# Side-chain swaps in a minibinder against MtrA

The surface that the binder covers on the DNA-binding response regulator MtrA, from an Anaerolineae bacterium, comprises a helix, a neighbouring strand, the adjoining loops and part of a second helix. The binder is a helical chain of 65 residues. All structures and binding outcomes here come from prediction, not measurement.

Target sequence: MSNLTKVLLVDDDPSTRHLFEAVLEYHNIQLMIAGSESEAVECLKETSPDIIVLDIVLPGKDGYKVLKTLRATPQCQCPVIATTAYYTLDSLPEFVQRGFDGYLLKPIHPENLVQYLEGVVGG

Starting binder: MSKREKLKRLLKQYINENSDESPSEIIEEMRKLKKEDYKLAKEILEELFEENPEEYKDLYEVLKQ

Backbone model:
Amino acid sequence: MSNLTKVLLVDDDPSTRHLFEAVLEYHNIQLMIAGSESEAVECLKETSPDIIVLDIVLPGKDGYKVLKTLRATPQCQCPVIATTAYYTLDSLPEFVQRGFDGYLLKPIHPENLVQYLEGVVGG
Amino acid sequence: MSKREKLKRLLKQYINENSDESPSEIIEEMRKLKKEDYKLAKEILEELFEENPEEYKDLYEVLKQ
Repeated sequence: MSNLTKVLLVDDDPSTRHLFEAVLEYHNIQLMIAGSESEAVECLKETSPDIIVLDIVLPGKDGYKVLKTLRATPQCQCPVIATTAYYTLDSLPEFVQRGFDGYLLKPIHPENLVQYLEGVVGG
Repeated sequence: MSKREKLKRLLKQYINENSDESPSEIIEEMRKLKKEDYKLAKEILEELFEENPEEYKDLYEVLKQ
């Protein structure tokens, strides 16, 4: 049984958006999309997702600052996953200190996406 | 999810994503964690070794040096 019914994707990359749309629709999972921090906060005023997937490379914004803003939002009590194309060996201390619950490296493989998200949400 | 469970998930994923790096480099990055987090990460790596010795033995050996 999956506990995953609502996902908020904070990413302005069209390829990532299309992948999430296709995969989550196939699995009957509701997708909300925000292209910016302000759009993400607006989405959170309306609903509480089961998980947030946050691109840490957003135009004009530091993704780690966005995480901090989302964590301060009362409606955000769910896990937050980082997505990035820029991963190095030293990313582990950064993700641990910043409080991410997981990460997905781009390019994201559609066959593994839902299983990964379910694992984060449900354990 | 507990802090331990989150760190275990991150550590397992980190090790898997960097499986072609030397065990010494992986352990060196673990040592950069804050003292409390590093203590927990060590405990987790010991647990992972007990669960899957063949998968984690090289990392465990470096950890114990």

Each variant is built on, and compared with, the working design, meaning the best one so far. Swaps always refer to the binder.

## 1. L10D, N18M and L33I

With L10D, N18M and L33I applied, predicted binding is reduced. In the starting binder, Leu10 of helix 1 rests on target Gly102 and Tyr103, Asn18 on target Leu89, and the loop residue Leu33 on target Pro93 and Val96. The variant has no reliable placement and is dropped. Burying aspartate's charge could be costly, but the three effects cannot be separated.

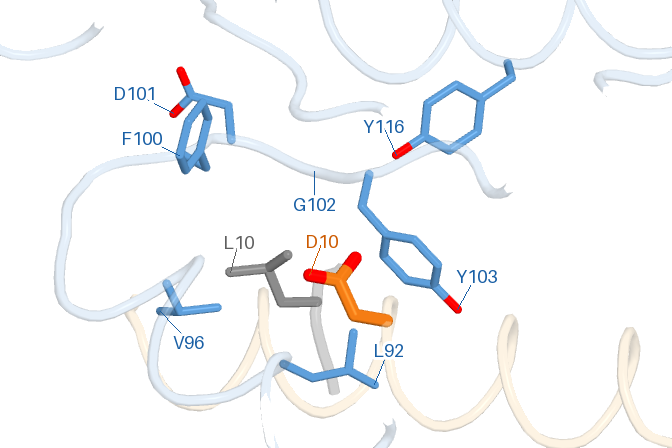
L10D among target Leu92, Val96, Gly102 and Tyr103, with the old side chain gray, the new one orange and target residues blue. Only one of the repeated predictions is pictured each time, with dashes for its possible hydrogen bonds; the text counts only contacts that most of the models share.

## 2. L10M, L11D and M30F

Once L10M, L11D and M30F are in the sequence, affinity is expected to be lower. Binder Leu11 in helix 1 and Met30 in helix 2 only graze target Leu92 beforehand, yet the variant cannot be positioned with confidence and is discarded. A charge at 11 or a rigid ring at 30 might disturb the binder's own packing.

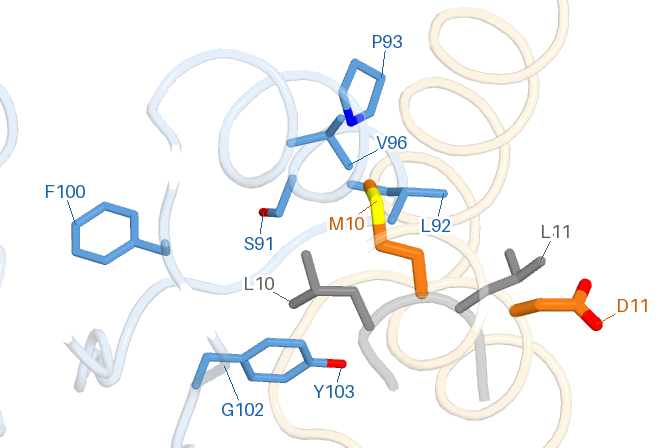
L10M and L11D near target Leu92, Val96 and Tyr103, with the variant laid onto the earlier pose.

## 3. L10I, E21D and E25L

The prediction is that L10I, E21D and E25L leave binding about unchanged. Binder Ile10 keeps leucine's contacts and adds target Leu92, while Asp21 in the loop and Leu25 in helix 2 lose touch with target Leu89. Elsewhere, helix 1 gains packing on target Val96 but loses hydrogen bonds to the target's backbone. Gains and losses may cancel, and the starting design is retained.

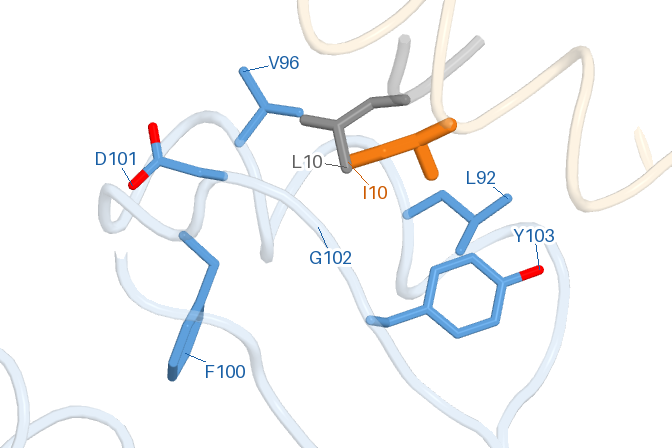
L10I beside target Leu92, Val96, Gly102 and Tyr103.

## 4. E21A

For E21A, computed binding improves greatly. Binder Glu21 lies against target Leu89, whereas alanine makes no lasting contact. The pose shifts: binder Lys3 and Lys6 reach target Val96, and binder Leu7 meets target Leu92, at the cost of hydrogen bonds to the backbone of target Leu89 and Gly119.

Similar changes accompany variant 3 without benefit, so they cannot fully explain the gain. Removing an acid from beside a nonpolar residue may matter, since the aspartate in that variant keeps the charge. E21A enters the working design.

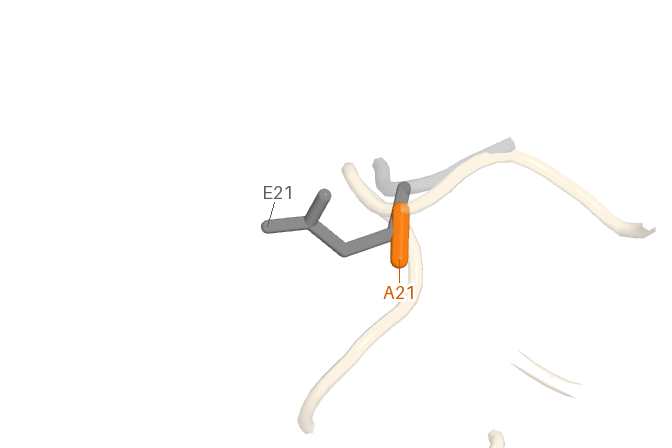
E21A, with the old binder laid onto the new pose and no target residue close enough to draw.

## 5. Q13M

The interface with Q13M is predicted to be far weaker than that of the working design. Binder Gln13, in helix 1, hydrogen-bonds to the backbone of target Tyr103 and to target Tyr116. Methionine cannot replace these bonds and instead packs on target Phe95, Tyr103 and Leu105, in a shifted pose. The amide probably holds the helix in register, and glutamine stays.

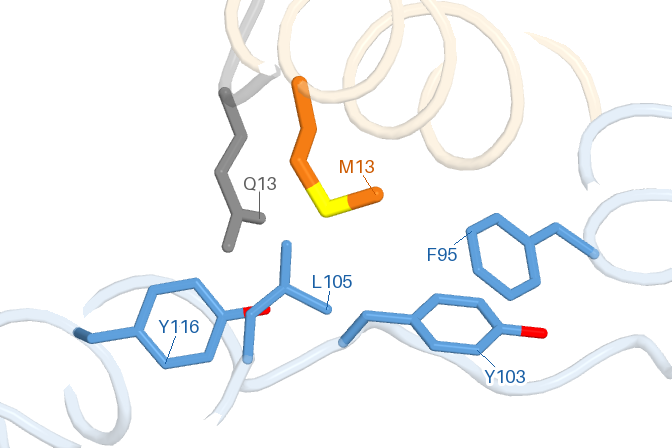
Q13M with target Phe95, Tyr103, Leu105 and Tyr116.

## 6. Y14F

The Y14F variant is predicted to be much less able to bind the target. Binder Tyr14, in helix 1, packs against target Tyr87, Leu89 and Leu92, and its backbone hydrogen-bonds to target Tyr103. With phenylalanine, no dependable pose emerges. Only a hydroxyl is removed, so that group appears important, although the contacts do not show why. Tyrosine is retained.

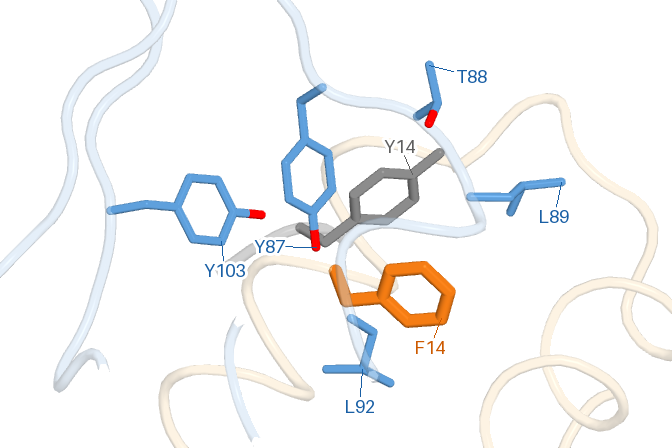
Y14F among target Tyr87, Leu89, Leu92 and Tyr103.

## 7. L11A

With L11A applied, modelled binding is reduced. Binder Leu11 only brushes target Leu89 and Leu92, and alanine still brushes the latter. However, binder Leu10 loses target Phe95 and binder Leu33 loses target Pro93. Leucine at 11 may therefore support the residues that do the packing, which would also fit variant 2. The swap is not kept.

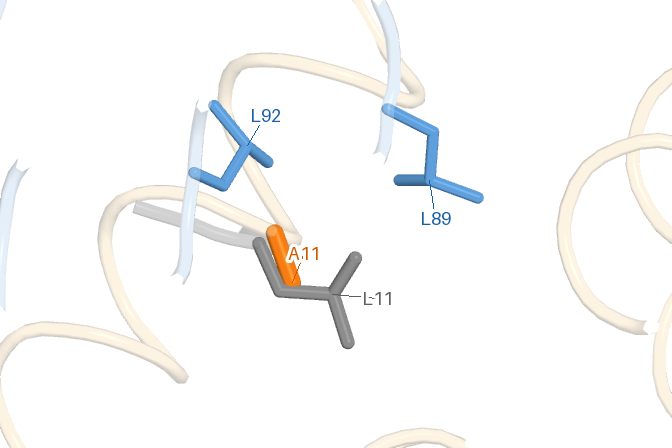
L11A near target Leu89 and Leu92.

## 8. N18L

Once N18L is in the sequence, predicted affinity is lower. In the working design, binder Asn18 in helix 1 hydrogen-bonds to target Tyr87. Leucine instead packs on target Phe95 and Leu105, and the pose moves, pulling binder Lys3 and Lys6 off target Val96. As at position 13, a nonpolar side chain seems to trade a locating hydrogen bond for a poorer arrangement. Asparagine stays.

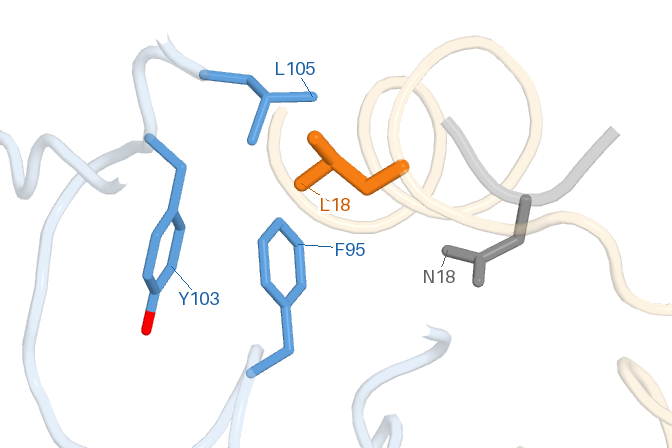
N18L with target Phe95, Tyr103 and Leu105, the old binder laid onto the new pose.

## 9. R9I, L10V and M30D

R9I, L10V and M30D together are expected to weaken binding severely. Beforehand, binder Arg9 skims target Asp101, Leu10 sits among target Leu92, Phe95, Val96, Gly102 and Tyr103, and Met30 rests on target Leu89. The variant yields no trustworthy complex and is set aside. Valine may underfill the central site, and aspartate is a poor partner for leucine, but no swap is tested alone.

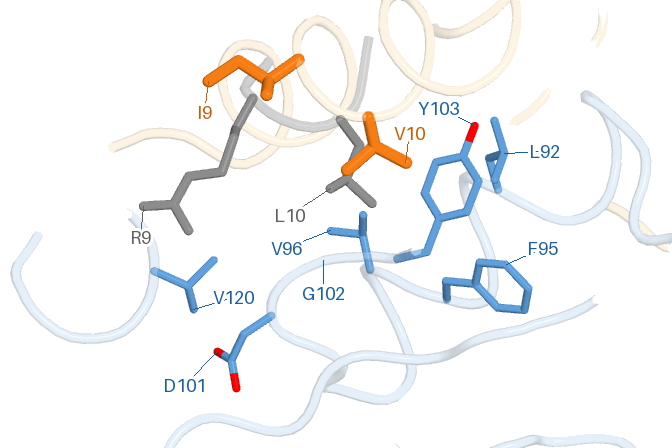
L10V and R9I near target Leu92, Phe95, Val96, Asp101 and Tyr103.

## 10. L10M and D37W

For L10M with D37W, computed binding improves. Binder Met10 keeps all of leucine's partners and also reaches target Asp101. In helix 3, binder Asp37 touches only target Pro93, whereas tryptophan extends over target Pro93, Val96 and Gln97. A broad ring plausibly suits this largely nonpolar surface better than an acid, though the credit cannot be divided.

Both swaps are carried forward. Methionine is evidently tolerated at 10, which suggests that the trouble in variant 2 lies with its companions.

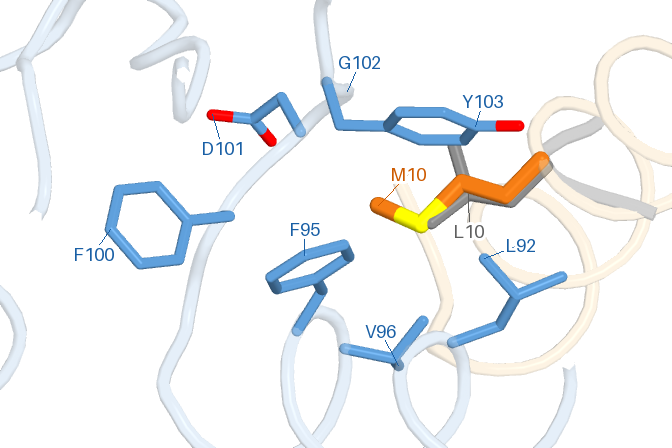
L10M among target Leu92, Phe95, Val96, Asp101 and Tyr103.

## 11. K6H and L33N

The interface with K6H and L33N is predicted to be far weaker than that of the working design. In helix 1, histidine replaces binder Lys6's salt bridge to target Asp101 with a hydrogen bond. In the loop, asparagine scarcely reaches target Leu89, Asp90 and Pro93, against which binder Leu33 packs. Either the lost charge pairing or the lost nonpolar cover could be responsible, and neither swap is kept.

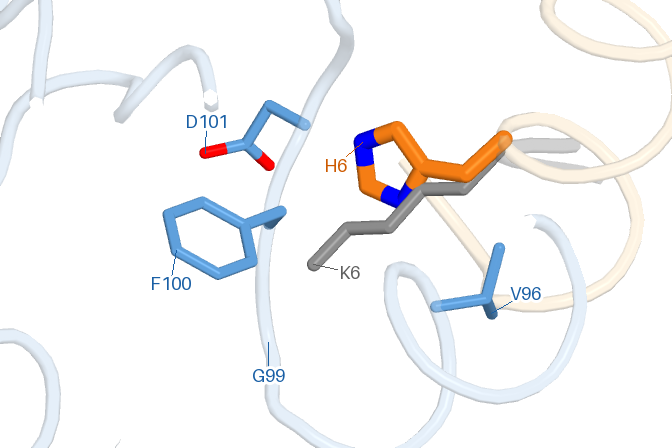
K6H beside target Val96 and Asp101.

## 12. E50K

The E50K variant is predicted to bind the target about as well as the working design. Neither glutamate nor lysine at this helix 3 position engages the target consistently, which probably explains why reversing the charge matters little. The swap is not adopted.

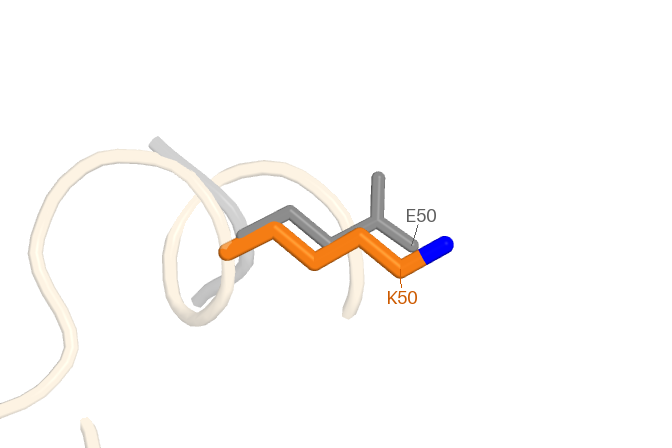
E50K, with no target residue near enough to be drawn.

## 13. M1S, L7F and E28R

With M1S, L7F and E28R applied, predicted binding is enhanced. Binder Phe7, in helix 1, keeps leucine's contacts with target Leu92 and Val96 and adds target Pro93. Binder Ser1, at the chain's start, just grazes target Gly123, while position 28 in helix 2 has no stable contact before or after. Wider nonpolar cover by the ring is the likeliest explanation, but it is not isolated. All three swaps join the working design.

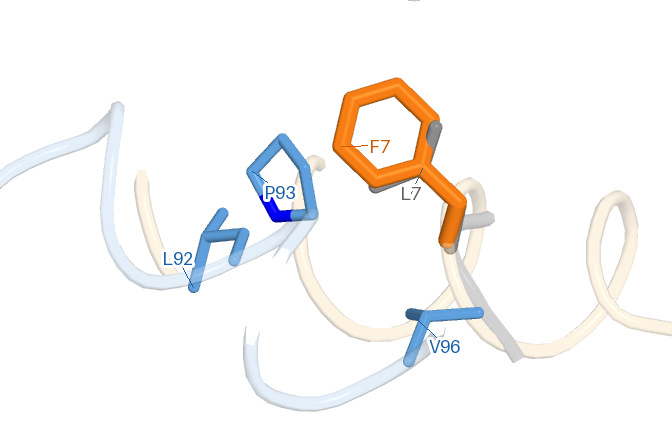
L7F against target Leu92, Pro93 and Val96.

## 14. A41F

Once A41F is in the sequence, affinity is expected to be lower. Neither residue at this helix 3 position makes steady contact with the target, but binder Glu29 loses its packing on target Leu89. The bulky ring may crowd the binder's own helices and alter the interface indirectly. Alanine stays.

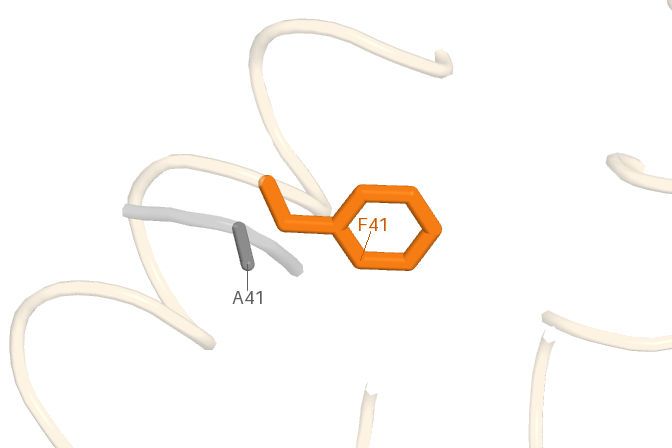
A41F, with no target residue within drawing range.

## 15. L40M and A41F

The prediction is that L40M with A41F weakens binding. Both helix 3 positions remain clear of the target, and binder Glu29 again parts from target Leu89. The resemblance to variant 14 suggests that phenylalanine is the cause and that methionine does not relieve it. The pair is discarded.

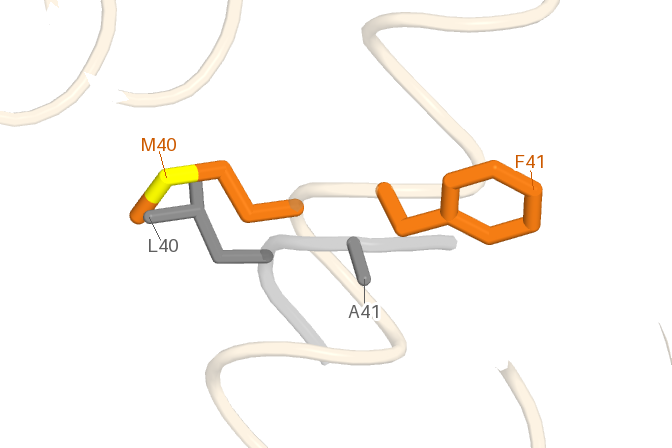
L40M and A41F, with no target residue close enough to show.

## 16. K3E and W37D

For K3E with W37D, computed binding suffers. Binder position 3, in helix 1, packs on target Val96 as either lysine or glutamate. Returning to aspartate at 37 gives up target Val96 and Gln97, and binder Phe7 also loses target Val96. This supports a role for tryptophan, although the charge reversal at 3 may contribute. The working design is unchanged.

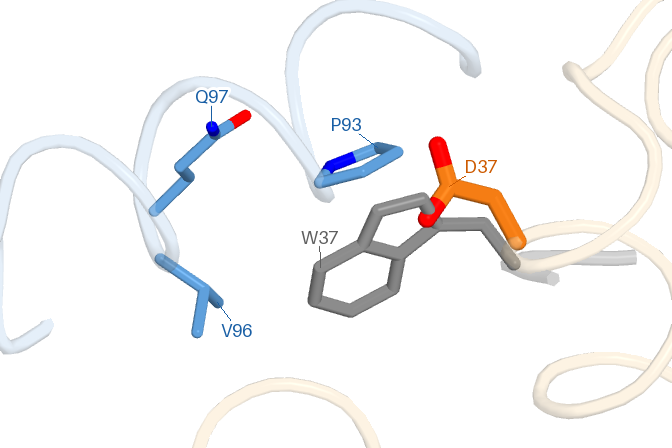
W37D beside target Pro93, Val96 and Gln97.

## 17. L40M and K57L

The interface with L40M and K57L is predicted to roughly match that of the working design. These positions, in helices 3 and 4, form no persistent target contacts before or after. The result fits L40M being harmless in variant 15. Neither swap is carried forward.

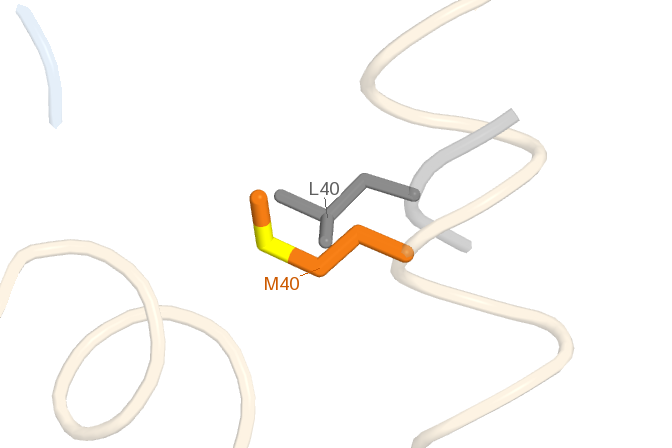
L40M, with no target residue near enough to appear.

## 18. K39E

The K39E variant is expected to be about equally able to bind the target. Binder position 39, in helix 3, has no regular partner on the target with either charge, so there is presumably little to gain or lose. Lysine is retained.

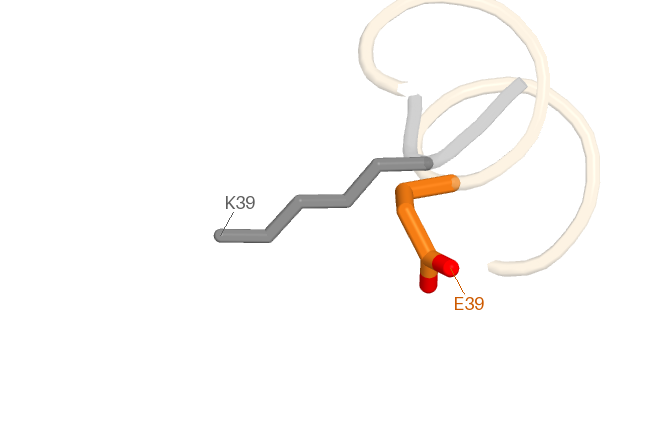
K39E, with no target residue close enough to be drawn.

## 19. E29A

With E29A applied, predicted binding is roughly maintained. Binder Glu29 in helix 2 packs on target Leu89, and alanine does too. The contact apparently needs only the part of the side chain nearest the backbone. The swap is not adopted.

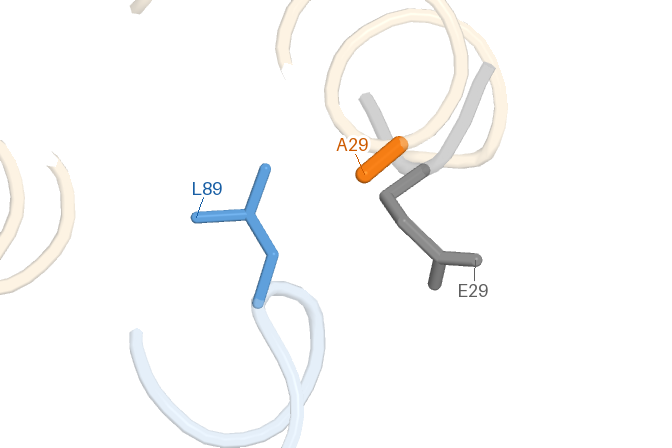
E29A next to target Leu89.

## The resulting design and what the predictions favor

The best design overall is variant 13, carrying M1S, L7F, L10M, E21A, E28R and D37W. Its interface is modelled with confidence, and it is predicted to bind far better than the starting binder.

Final sequence: SSKREKFKRMLKQYINENSDASPSEIIREMRKLKKEWYKLAKEILEELFEENPEEYKDLYEVLKQ

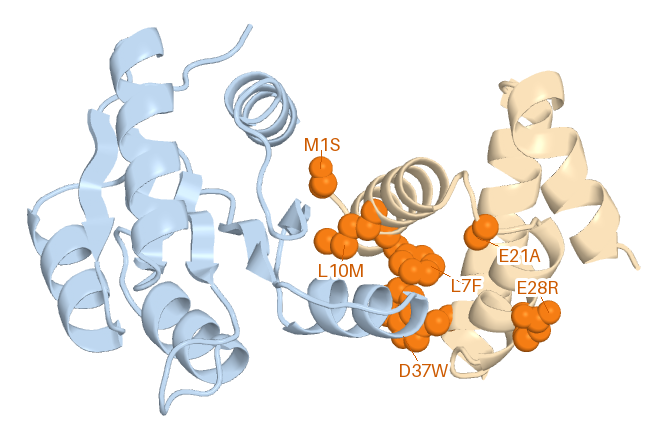
The whole final complex, with the target pale blue, the binder pale orange and side chains that differ from the start as orange spheres.

The predictions favor broad nonpolar cover of target Leu89, Leu92, Pro93, Phe95 and Val96. Binder Met10 fills the centre, with aromatic rings at 7 and 37 and leucine at 33 around it, though these positions are only tested in combinations. Position 14 calls for tyrosine, hydroxyl included.

Beside this patch, the models prefer polar partners: binder Gln13 for the target's Tyr103 backbone and Tyr116, binder Asn18 for target Tyr87, and probably binder Lys6 for target Asp101. Binder Glu17 also hydrogen-bonds to target Tyr87 and Tyr103 but is untested. At loop position 21, alanine is strongly preferred to glutamate.

The predictions argue against nonpolar replacements at 13 and 18, trimming Leu11, adding bulk at 41 and, more tentatively, placing acids against the nonpolar patch. Charge reversals away from the interface, at 39 and 50, make little predicted difference.